# Designing a minibinder against an HD-GYP domain-containing protein

The target was an HD-GYP domain-containing protein from Bacillota.

Target sequence: MPYFINHCENVASYAVSMQGAVFDSALFMAGLFHDLGKMRIPYSILETRGVLTAEEYEVVKKHSHYGSWMLDKRSYSDKIIRAVLHHHERWDGNGYPGGLKGENIPLYSRILAVADSFDAMTAGRPYRRPLSQDAALAEIAVNAGTQFDPNVVEMFLLQMKQKGCRCS

Starting minibinder: MEEISIESLPEGDPDTLYLVLTLDGNPRIYRNANRRQLEELRRRHREEGDILLQFRPKSEEFRRQIFAAFKEEGGGRFTEESFRSLKI

Backbone model:
Amino acid sequence: MPYFINHCENVASYAVSMQGAVFDSALFMAGLFHDLGKMRIPYSILETRGVLTAEEYEVVKKHSHYGSWMLDKRSYSDKIIRAVLHHHERWDGNGYPGGLKGENIPLYSRILAVADSFDAMTAGRPYRRPLSQDAALAEIAVNAGTQFDPNVVEMFLLQMKQKGCRCS
Amino acid sequence: MEEISIESLPEGDPDTLYLVLTLDGNPRIYRNANRRQLEELRRRHREEGDILLQFRPKSEEFRRQIFAAFKEEGGGRFTEESFRSLKI
């Protein structure tokens, strides 16, 4: 199956699992659609195997704007639109598109950042070997307070331990 | 650019859902689309601005979550009819 089908489903699933027992439909939809804006990015850039040029990277960064705009044009709620717009902001303020820092980042965006990164690290890719779940969780934990909201990381680590159970 | 979806799945698979996001904010979900129906959905994407997404839900739980999310966040016209095959 194509990676994008699994990726969007996985991100949505991981995201809502961090919210406890009550199903958060807006967060689920934001997870499904977080990469929608890549439909507006040239495929040649998306398939680049090496390091992107600075110009190419600026083009890829626009997918968050494109995705939020595509949802806005279709009258989705501000919660979903902002979640998609800011899902690449970093807790330390060095992300995009707004350079938002800390709690100025929408909560849903902070949740999507962790879920997206975890799936990217653990999913099989044609050109990159996946990390084990434990290795990916360790990488996320090391980046708590810089890339990721530490409270969201704590919730995710707890959820993944409960799901995994100590059967290994 | 005329790219239709993030994901695509083989046509004719009974587990495949075709999610159509329209400019009126009332998304539709179809299943069991045949070749002619898929060409019409692709035409709508190219010419009318519809977004066509294909999903093959991993589980019945995930399928129910899709339905619940579109019922709550969609425009209010999501029903069981939304799972019927697209007519041409």
């Amino acid at each position: 199956m194509p990676y994008f089908i699994n990726h969007c489903e996985n991100v949505a699933s991981y995201a809502v699992s961090m919210q406890g027992a009550v199903f958060d439909s807006a967060l689920f939809m934001a997870g499904l659609f977080h990469d929608l804006g890549k439909m507006r990015i040239p495929y040649s850039i998306l398939e680049t195997r090496g390091v992107l040029t600075a110009e190419e990277y600026e083009v890829v960064k626009k997918h968050s704007h494109y995705g939020s705009w595509m949802l806005d044009k279709r009258s989705y709620s501000d919660k979903i639109i902002r979640a998609v717009l800011h899902h690449h902001e970093r807790w330390d303020g060095n992300g995009y598109p707004g350079g938002l820092k800390g709690e100025n980042i929408p909560l849903y965006s902070r949740i999507l950042a962790v879920a997206d990164s975890f799936d990217a690290m653990t999913a099989g890719r044609p050109y990159r070997r996946p990390l084990s779940q434990d290795a990916a969780l360790a990488e996320i934990a090391v980046n708590a307070g810089t890339q990721f909201d530490p409270n969201v990381v704590e919730m995710f680590l707890l959820q993944m331990k409960q799901k995994g159970c100590r059967c290994s | 650019m005329e790219e239709i979806s993030i994901e695509s799945l083989p046509e004719g698979d009974p587990d495949t859902l075709y999610l159509v996001l329209t400019l009126d904010g009332n998304p539709r979900i179809y299943r069991n689309a045949n070749r002619r129906q898929l060409e019409e959905l692709r035409r709508r994407h190219r010419e009318e601005g519809d977004i066509l997404l294909q999903f093959r839900p991993k589980s019945e739980e995930f399928r129910r979550q899709i339905f619940a999310a579109f019922k709550e966040e969609g425009g209010g016209r999501f029903t069981e009819e939304s799972f019927r095959s697209l007519k041409i």

All structures and binding outcomes here were computed, and no affinity was measured.

## Phe55→Leu/Glu73→Pro

In the starting design, the first reference, binder strand residue Phe55 lay against target Glu9 and Leu32. Glu73, in the binder's second helix, hydrogen-bonded to target Ser25 and the Ala26 backbone and touched Met29 and Ile80. The mutant ranked about the same. Pro73 lost those bonds, but the binder shifted and its Phe62 and Phe70 gained packing, perhaps compensating.

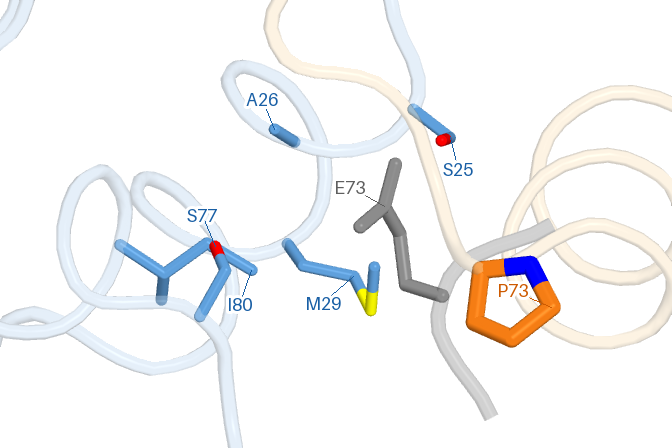
Glu73→Pro near target Ser25, Ala26 and Met29, with the old side chain gray, the new one orange and target residues blue. These views use one predicted model apiece and draw its polar contacts as dashes; the description keeps to bonds found in a majority of the models.

## Leu53→Phe/Ala68→Asn

Binder strand residue Leu53 contacted target Phe33 and Leu36, while helical Ala68 met Phe23. This pair ranked worse. Phe53 additionally reached target Met39, but Asn68 only grazed Phe23, and binder Leu21 and Gly49 lost their backbone hydrogen bonds to target Arg74. A small polar amide may be a poor partner for the Phe23 ring.

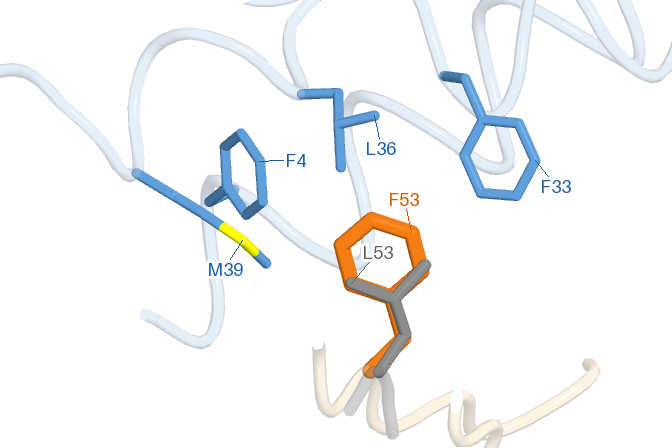
Leu53→Phe beside target Phe33, Leu36 and Met39.

## Thr22→Ser/Leu53→Tyr

Binder loop residue Thr22 brushed target Arg74, and Leu53 rested on Phe33 and Leu36. The swaps were predicted to be neutral. Both new residues kept the same partners, suggesting that this hydrophobic patch had room for a ring.

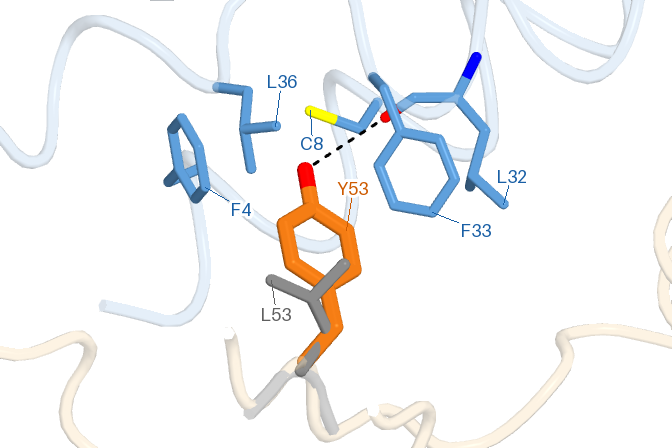
Leu53→Tyr near target Leu32, Phe33 and Leu36.

## Leu21→Ser/Gly25→Phe

Leu21, on the binder's first strand, touched target Phe33 and made a backbone hydrogen bond to Arg74, which loop residue Gly25 scarcely reached. The mutant ranked lower. The binder moved, and although Phe25 met Arg74, Ser21 lost both interactions. Serine was probably too small and polar to cover Phe33.

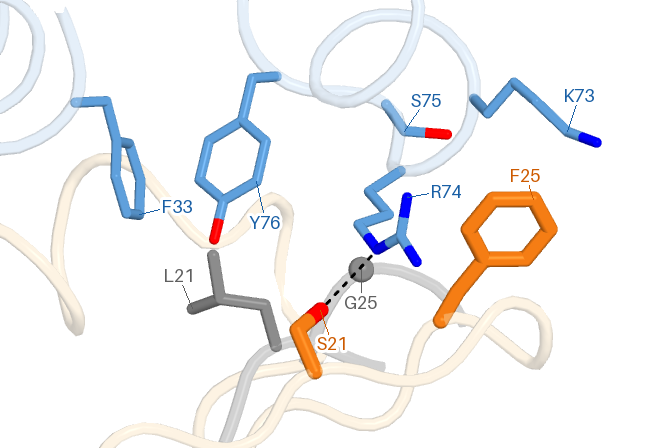
Leu21→Ser/Gly25→Phe with target Phe33, Arg74 and Tyr76.

## Glu7→Arg/Leu53→Phe

Binder loop residue Glu7 had no lasting target contact, whereas Leu53 sat on Phe33 and Leu36. The ranking held level. Arg7 reached target Met1 and Pro2, and Phe53 kept leucine's partners, although binder Leu21's bond to Arg74 disappeared. Phe53 thus seemed tolerable, casting suspicion on Asn68 in the earlier pair.

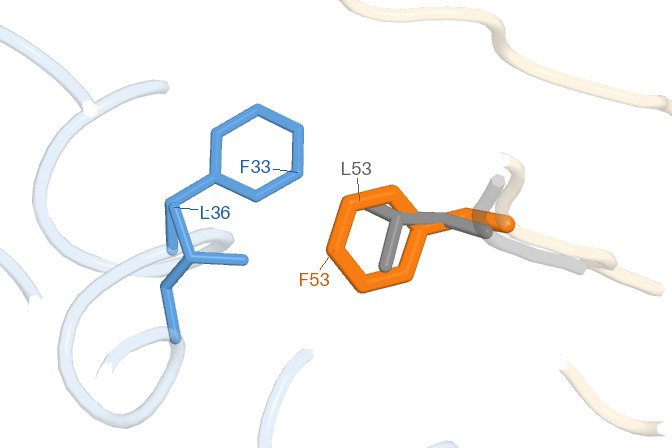
Leu53→Phe against target Phe33 and Leu36.

## Phe55→Lys/Ala69→Ile

Binder Phe55 touched target Glu9 and Leu32, and helical Ala69 nestled among Phe23, Ser25 and Phe28. These swaps were predicted to impair binding severely. The mutant could not be placed reliably on the target, so its contacts were unknown. A charge beside Leu32 or a branched side chain in alanine's small space could have been responsible.

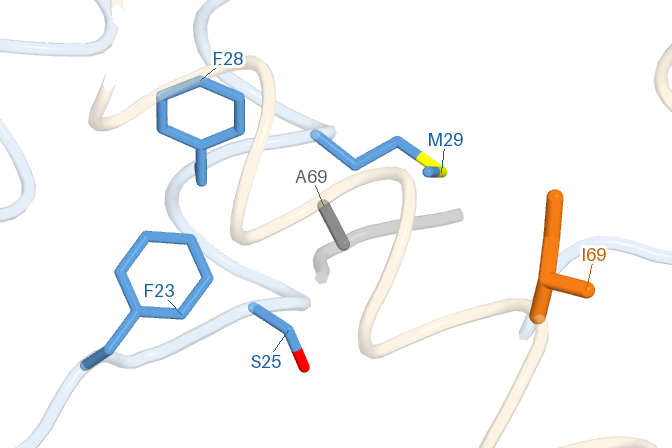
Ala69→Ile, laid onto the reference's pose, among target Phe23, Ser25, Phe28 and Met29.

## His45→Phe/Glu73→Asp

His45, in the binder's first helix, skimmed target Met39. Glu73 bonded to Ser25 and Ala26 and extended to Met29 and Ile80. The result ranked worse. Phe45 packed against Met39, and Asp73 kept the hydrogen bonds but missed Met29 and Ile80, while binder Leu21 lost its bond to Arg74. Aspartate's shorter reach may have contributed.

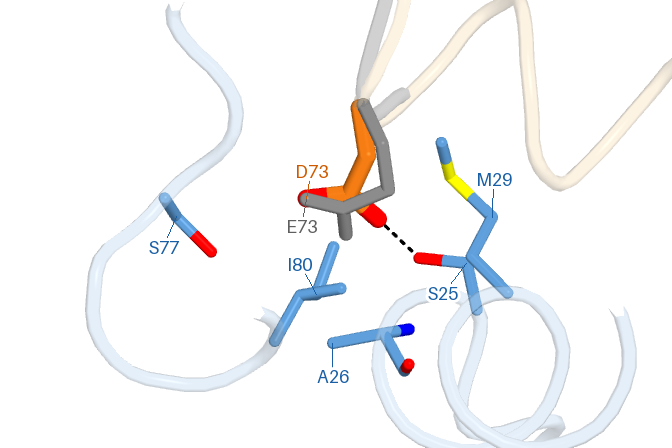
Glu73→Asp near target Ser25, Ala26, Met29 and Ile80.

## Lys58→Arg/Glu73→Gln

Binder loop residue Lys58 hydrogen-bonded to target Asn10, and Glu73 spanned Ser25, Ala26, Met29 and Ile80. This mutant ranked better and became the reference. In a shifted pose, Arg58 kept the Asn10 bond, touched Asn6, and formed a salt bridge and a backbone hydrogen bond with Glu9. Gln73 lay against target Met29 and Tyr76. Arginine's broad charged group plausibly suited the polar patch, and a neutral amide the hydrophobic one, but neither swap was tested alone.

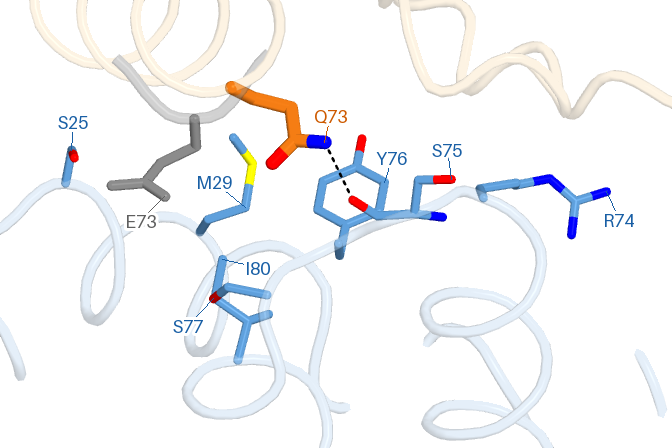
Glu73→Gln near target Ser25, Met29 and Tyr76.

## Glu2→Gln/Phe55→Asp

Near the binder's N-terminus, Glu2 grazed target Ile5, while Phe55 now rested on Cys8 and Leu32. The mutant ranked far lower. Neither new residue held a contact, the binder moved, and both backbone bonds to target Arg74 vanished. With leucine tolerated at 55, and lysine and aspartate both in much poorer mutants, the site appeared to need a hydrophobic side chain.

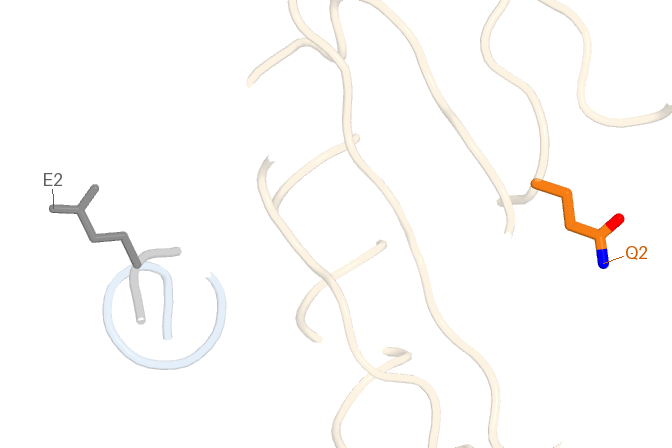
Glu2→Gln, with the old binder laid onto the new pose and no target residue close enough to draw.

## Ala68→Arg/Gly74→Phe

In the binder's second helix, Ala68 met target Phe23, and Gly74 had no regular partner. The pair was predicted to be beneficial and was carried forward as the reference. Arg68 stayed on Phe23, where its long side chain could lie along the ring as asparagine's could not. Phe74 reached target Met29, Ser75 and Tyr76, displacing binder Gln73 from Tyr76. This added aromatic packing was a likely contributor.

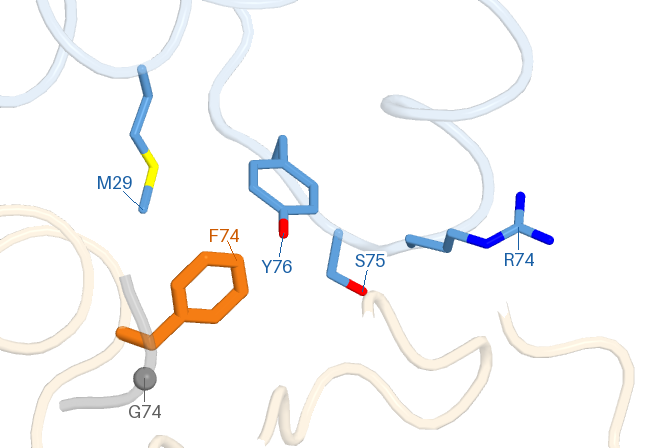
Gly74→Phe beside target Met29, Ser75 and Tyr76.

## Met1→Phe/Gln73→His

Binder Met1 touched target Met39 and Arg40. In this reference, Gln73 hydrogen-bonded to Ser25 and contacted Ala26, Met29 and Ile80. The ranking hardly changed. Phe1 moved to target Leu46, and His73 exchanged the Ser25 bond for one to the Ser77 backbone while keeping Met29 and Ile80, apparently an even trade.

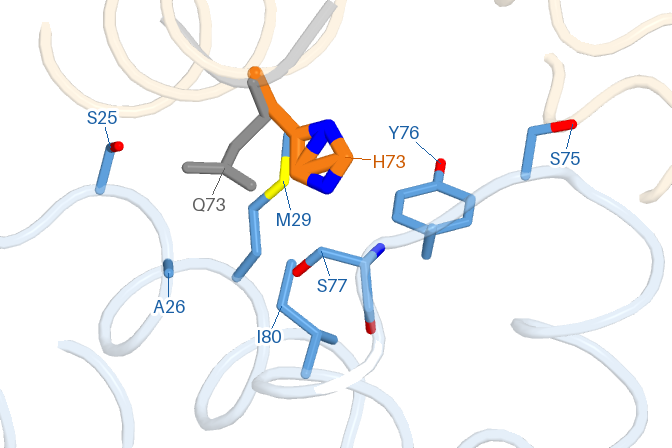
Gln73→His among target Ser25, Met29, Tyr76, Ser77 and Ile80.

## Phe62→Val/Phe74→Tyr

Binder helix residue Phe62 lay among target Glu9, Ala12, Phe28 and Leu32, and Phe74 covered Met29, Ser75 and Tyr76. The swaps were predicted to be deleterious. Val62 made only glancing contacts, while Tyr74 retained Met29 and Tyr76. Valine probably left a gap, though tyrosine's hydroxyl could also have carried a cost.

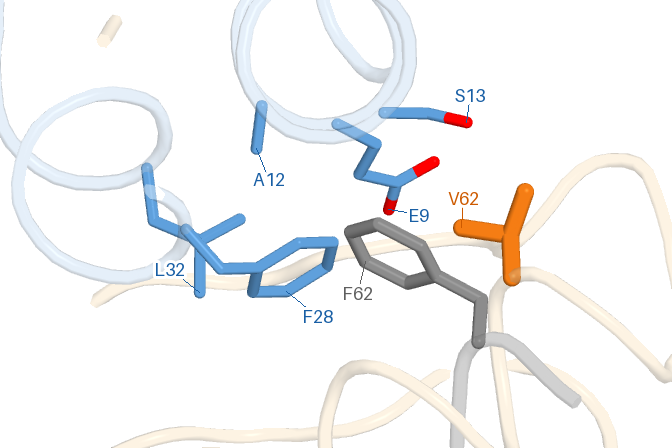
Phe62→Val near target Glu9, Ala12, Phe28 and Leu32.

## Gly49→Pro/Ala69→Glu

Binder loop residue Gly49 made a backbone hydrogen bond to target Arg74, and Ala69 sat among Phe23, Ser25, Phe28 and Met29. This mutant ranked much worse. Pro49 kept its bond, but binder Leu21 lost its own, and Glu69 no longer met Phe23 or Met29. As with isoleucine, a larger residue at 69 may not have fitted, here with an unfavorable charge too. Proline might also have strained the loop.

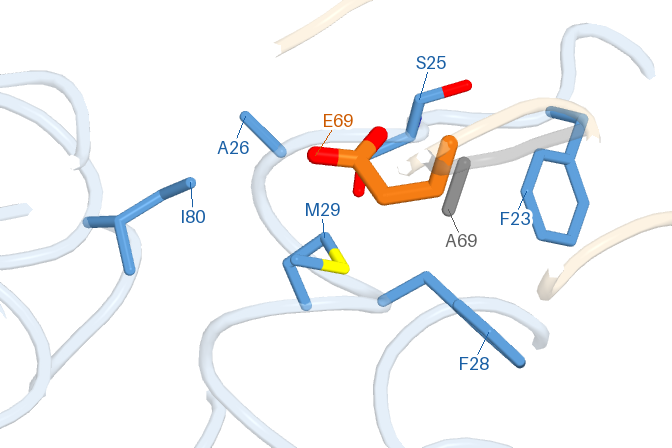
Ala69→Glu among target Phe23, Ser25, Phe28 and Met29.

## Gly12→Ile/Arg31→Ser

Neither Gly12, in a binder loop, nor Arg31, on its second strand, had a consistent target contact. The mutant ranked higher and took over as the reference. Both new residues also stayed off the target. Elsewhere, binder Leu21 gained target Tyr76, and Gln73 hydrogen-bonded to Ser77. Any effect was presumably indirect, as the contacts did not explain it.

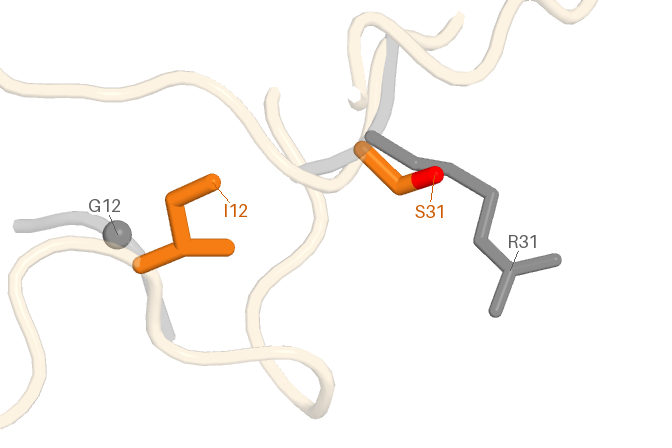
Gly12→Ile/Arg31→Ser, with no target residue near enough to draw.

## Glu2→Val/Gln54→Ala

Binder Glu2 was by now clear of the target, and strand residue Gln54 only brushed Ile5. The predicted effect was neutral. Val2 found no partner and Ala54 remained marginal, consistent with both being peripheral. Binder Gln73 lost its bond to target Ser77.

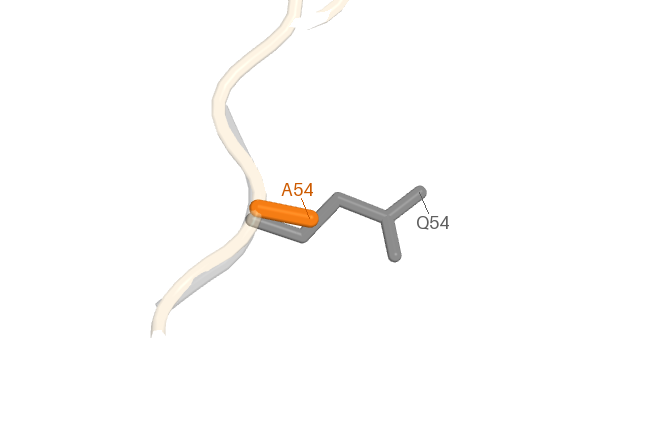
Gln54→Ala, with no target residue within drawing range.

## Glu48→Arg/Gln54→Ala

Glu48, in the binder's first helix, lacked a stable target contact, and Gln54 grazed Ile5. This pair ranked alongside the reference. Arg48 remained unengaged, probably why the charge reversal mattered little, and Ala54 still skimmed Ile5. Binder Gln73's bond to target Ser77 again disappeared without evident cost.

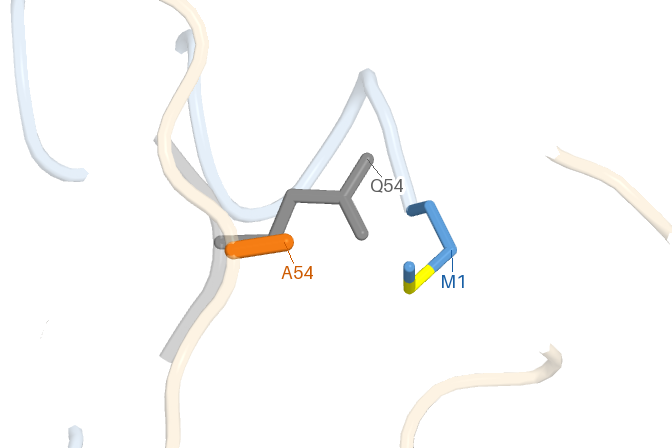
Gln54→Ala with target Met1.

## Arg58→His/Phe70→Leu

Binder Arg58 engaged target Asn6, Glu9 and Asn10, while helical Phe70 bridged Met29 and Phe33. The swaps were predicted to impair binding greatly. His58 lost the salt bridge and hydrogen bonds, and Leu70 kept only Met29. Histidine, shorter and mostly uncharged, was likely a poor substitute for arginine, but the lost ring at 70 could have mattered as well.

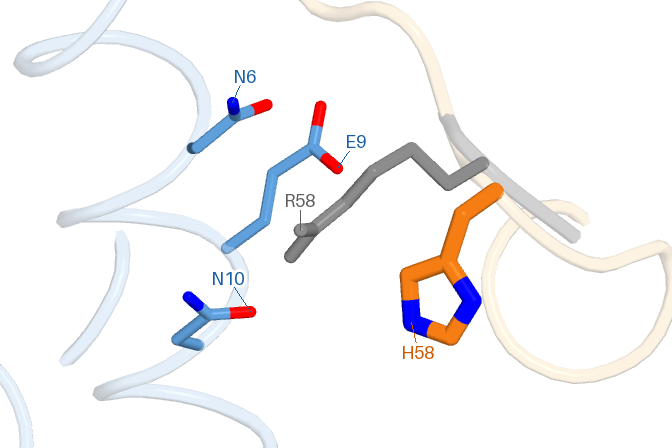
Arg58→His beside target Asn6, Glu9 and Asn10.

## The overall best design

The best design was the Gly12→Ile/Arg31→Ser mutant, which also carried Lys58→Arg/Glu73→Gln and Ala68→Arg/Gly74→Phe. It ranked far better than the start, with a confidently predicted interface.

Final sequence: MEEISIESLPEIDPDTLYLVLTLDGNPRIYSNANRRQLEELRRRHREEGDILLQFRPRSEEFRRQIFRAFKEQFGGRFTEESFRSLKI

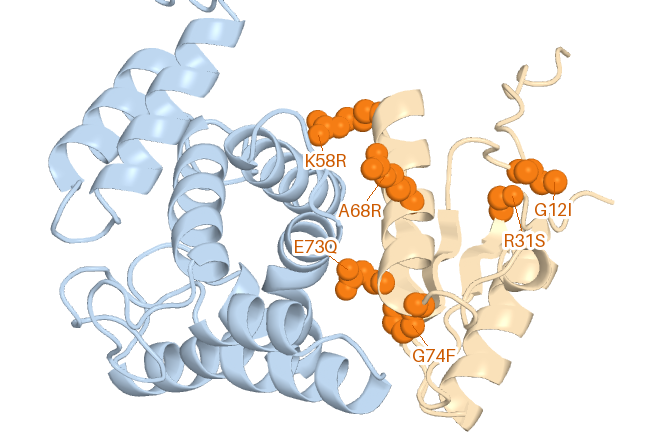
The final complex, with the target pale blue, the binder pale orange and side chains that differ from the start as orange spheres.

## What the target wants from a binder

Because swaps came in pairs, single-position preferences remained inferences. The predictions favored a broad hydrophobic face over target Phe28, Met29, Leu32, Phe33 and Leu36. Binder strands supplied Leu19, Leu21, Ile51, Leu53 and Phe55, and the second helix supplied Phe62, Ile66 and Phe70. Position 53 tolerated aromatics and 55 tolerated leucine, while Ala69 seemed to need to stay small.

Around this core, the predictions favored arginine at binder 58 for target Glu9 and Asn10, phenylalanine at 74 for Met29 and Tyr76, and arginine or alanine at 68 for Phe23. Glutamine or histidine at 73 combined hydrogen bonding with reach to Met29 and Ile80. The backbones of binder Leu21 and Gly49 held target Arg74.

The predictions argued against charge at binder 55, bulk at 69, short polar residues at 21 and 68, aspartate at 73, and smaller side chains at 58, 62 and 70.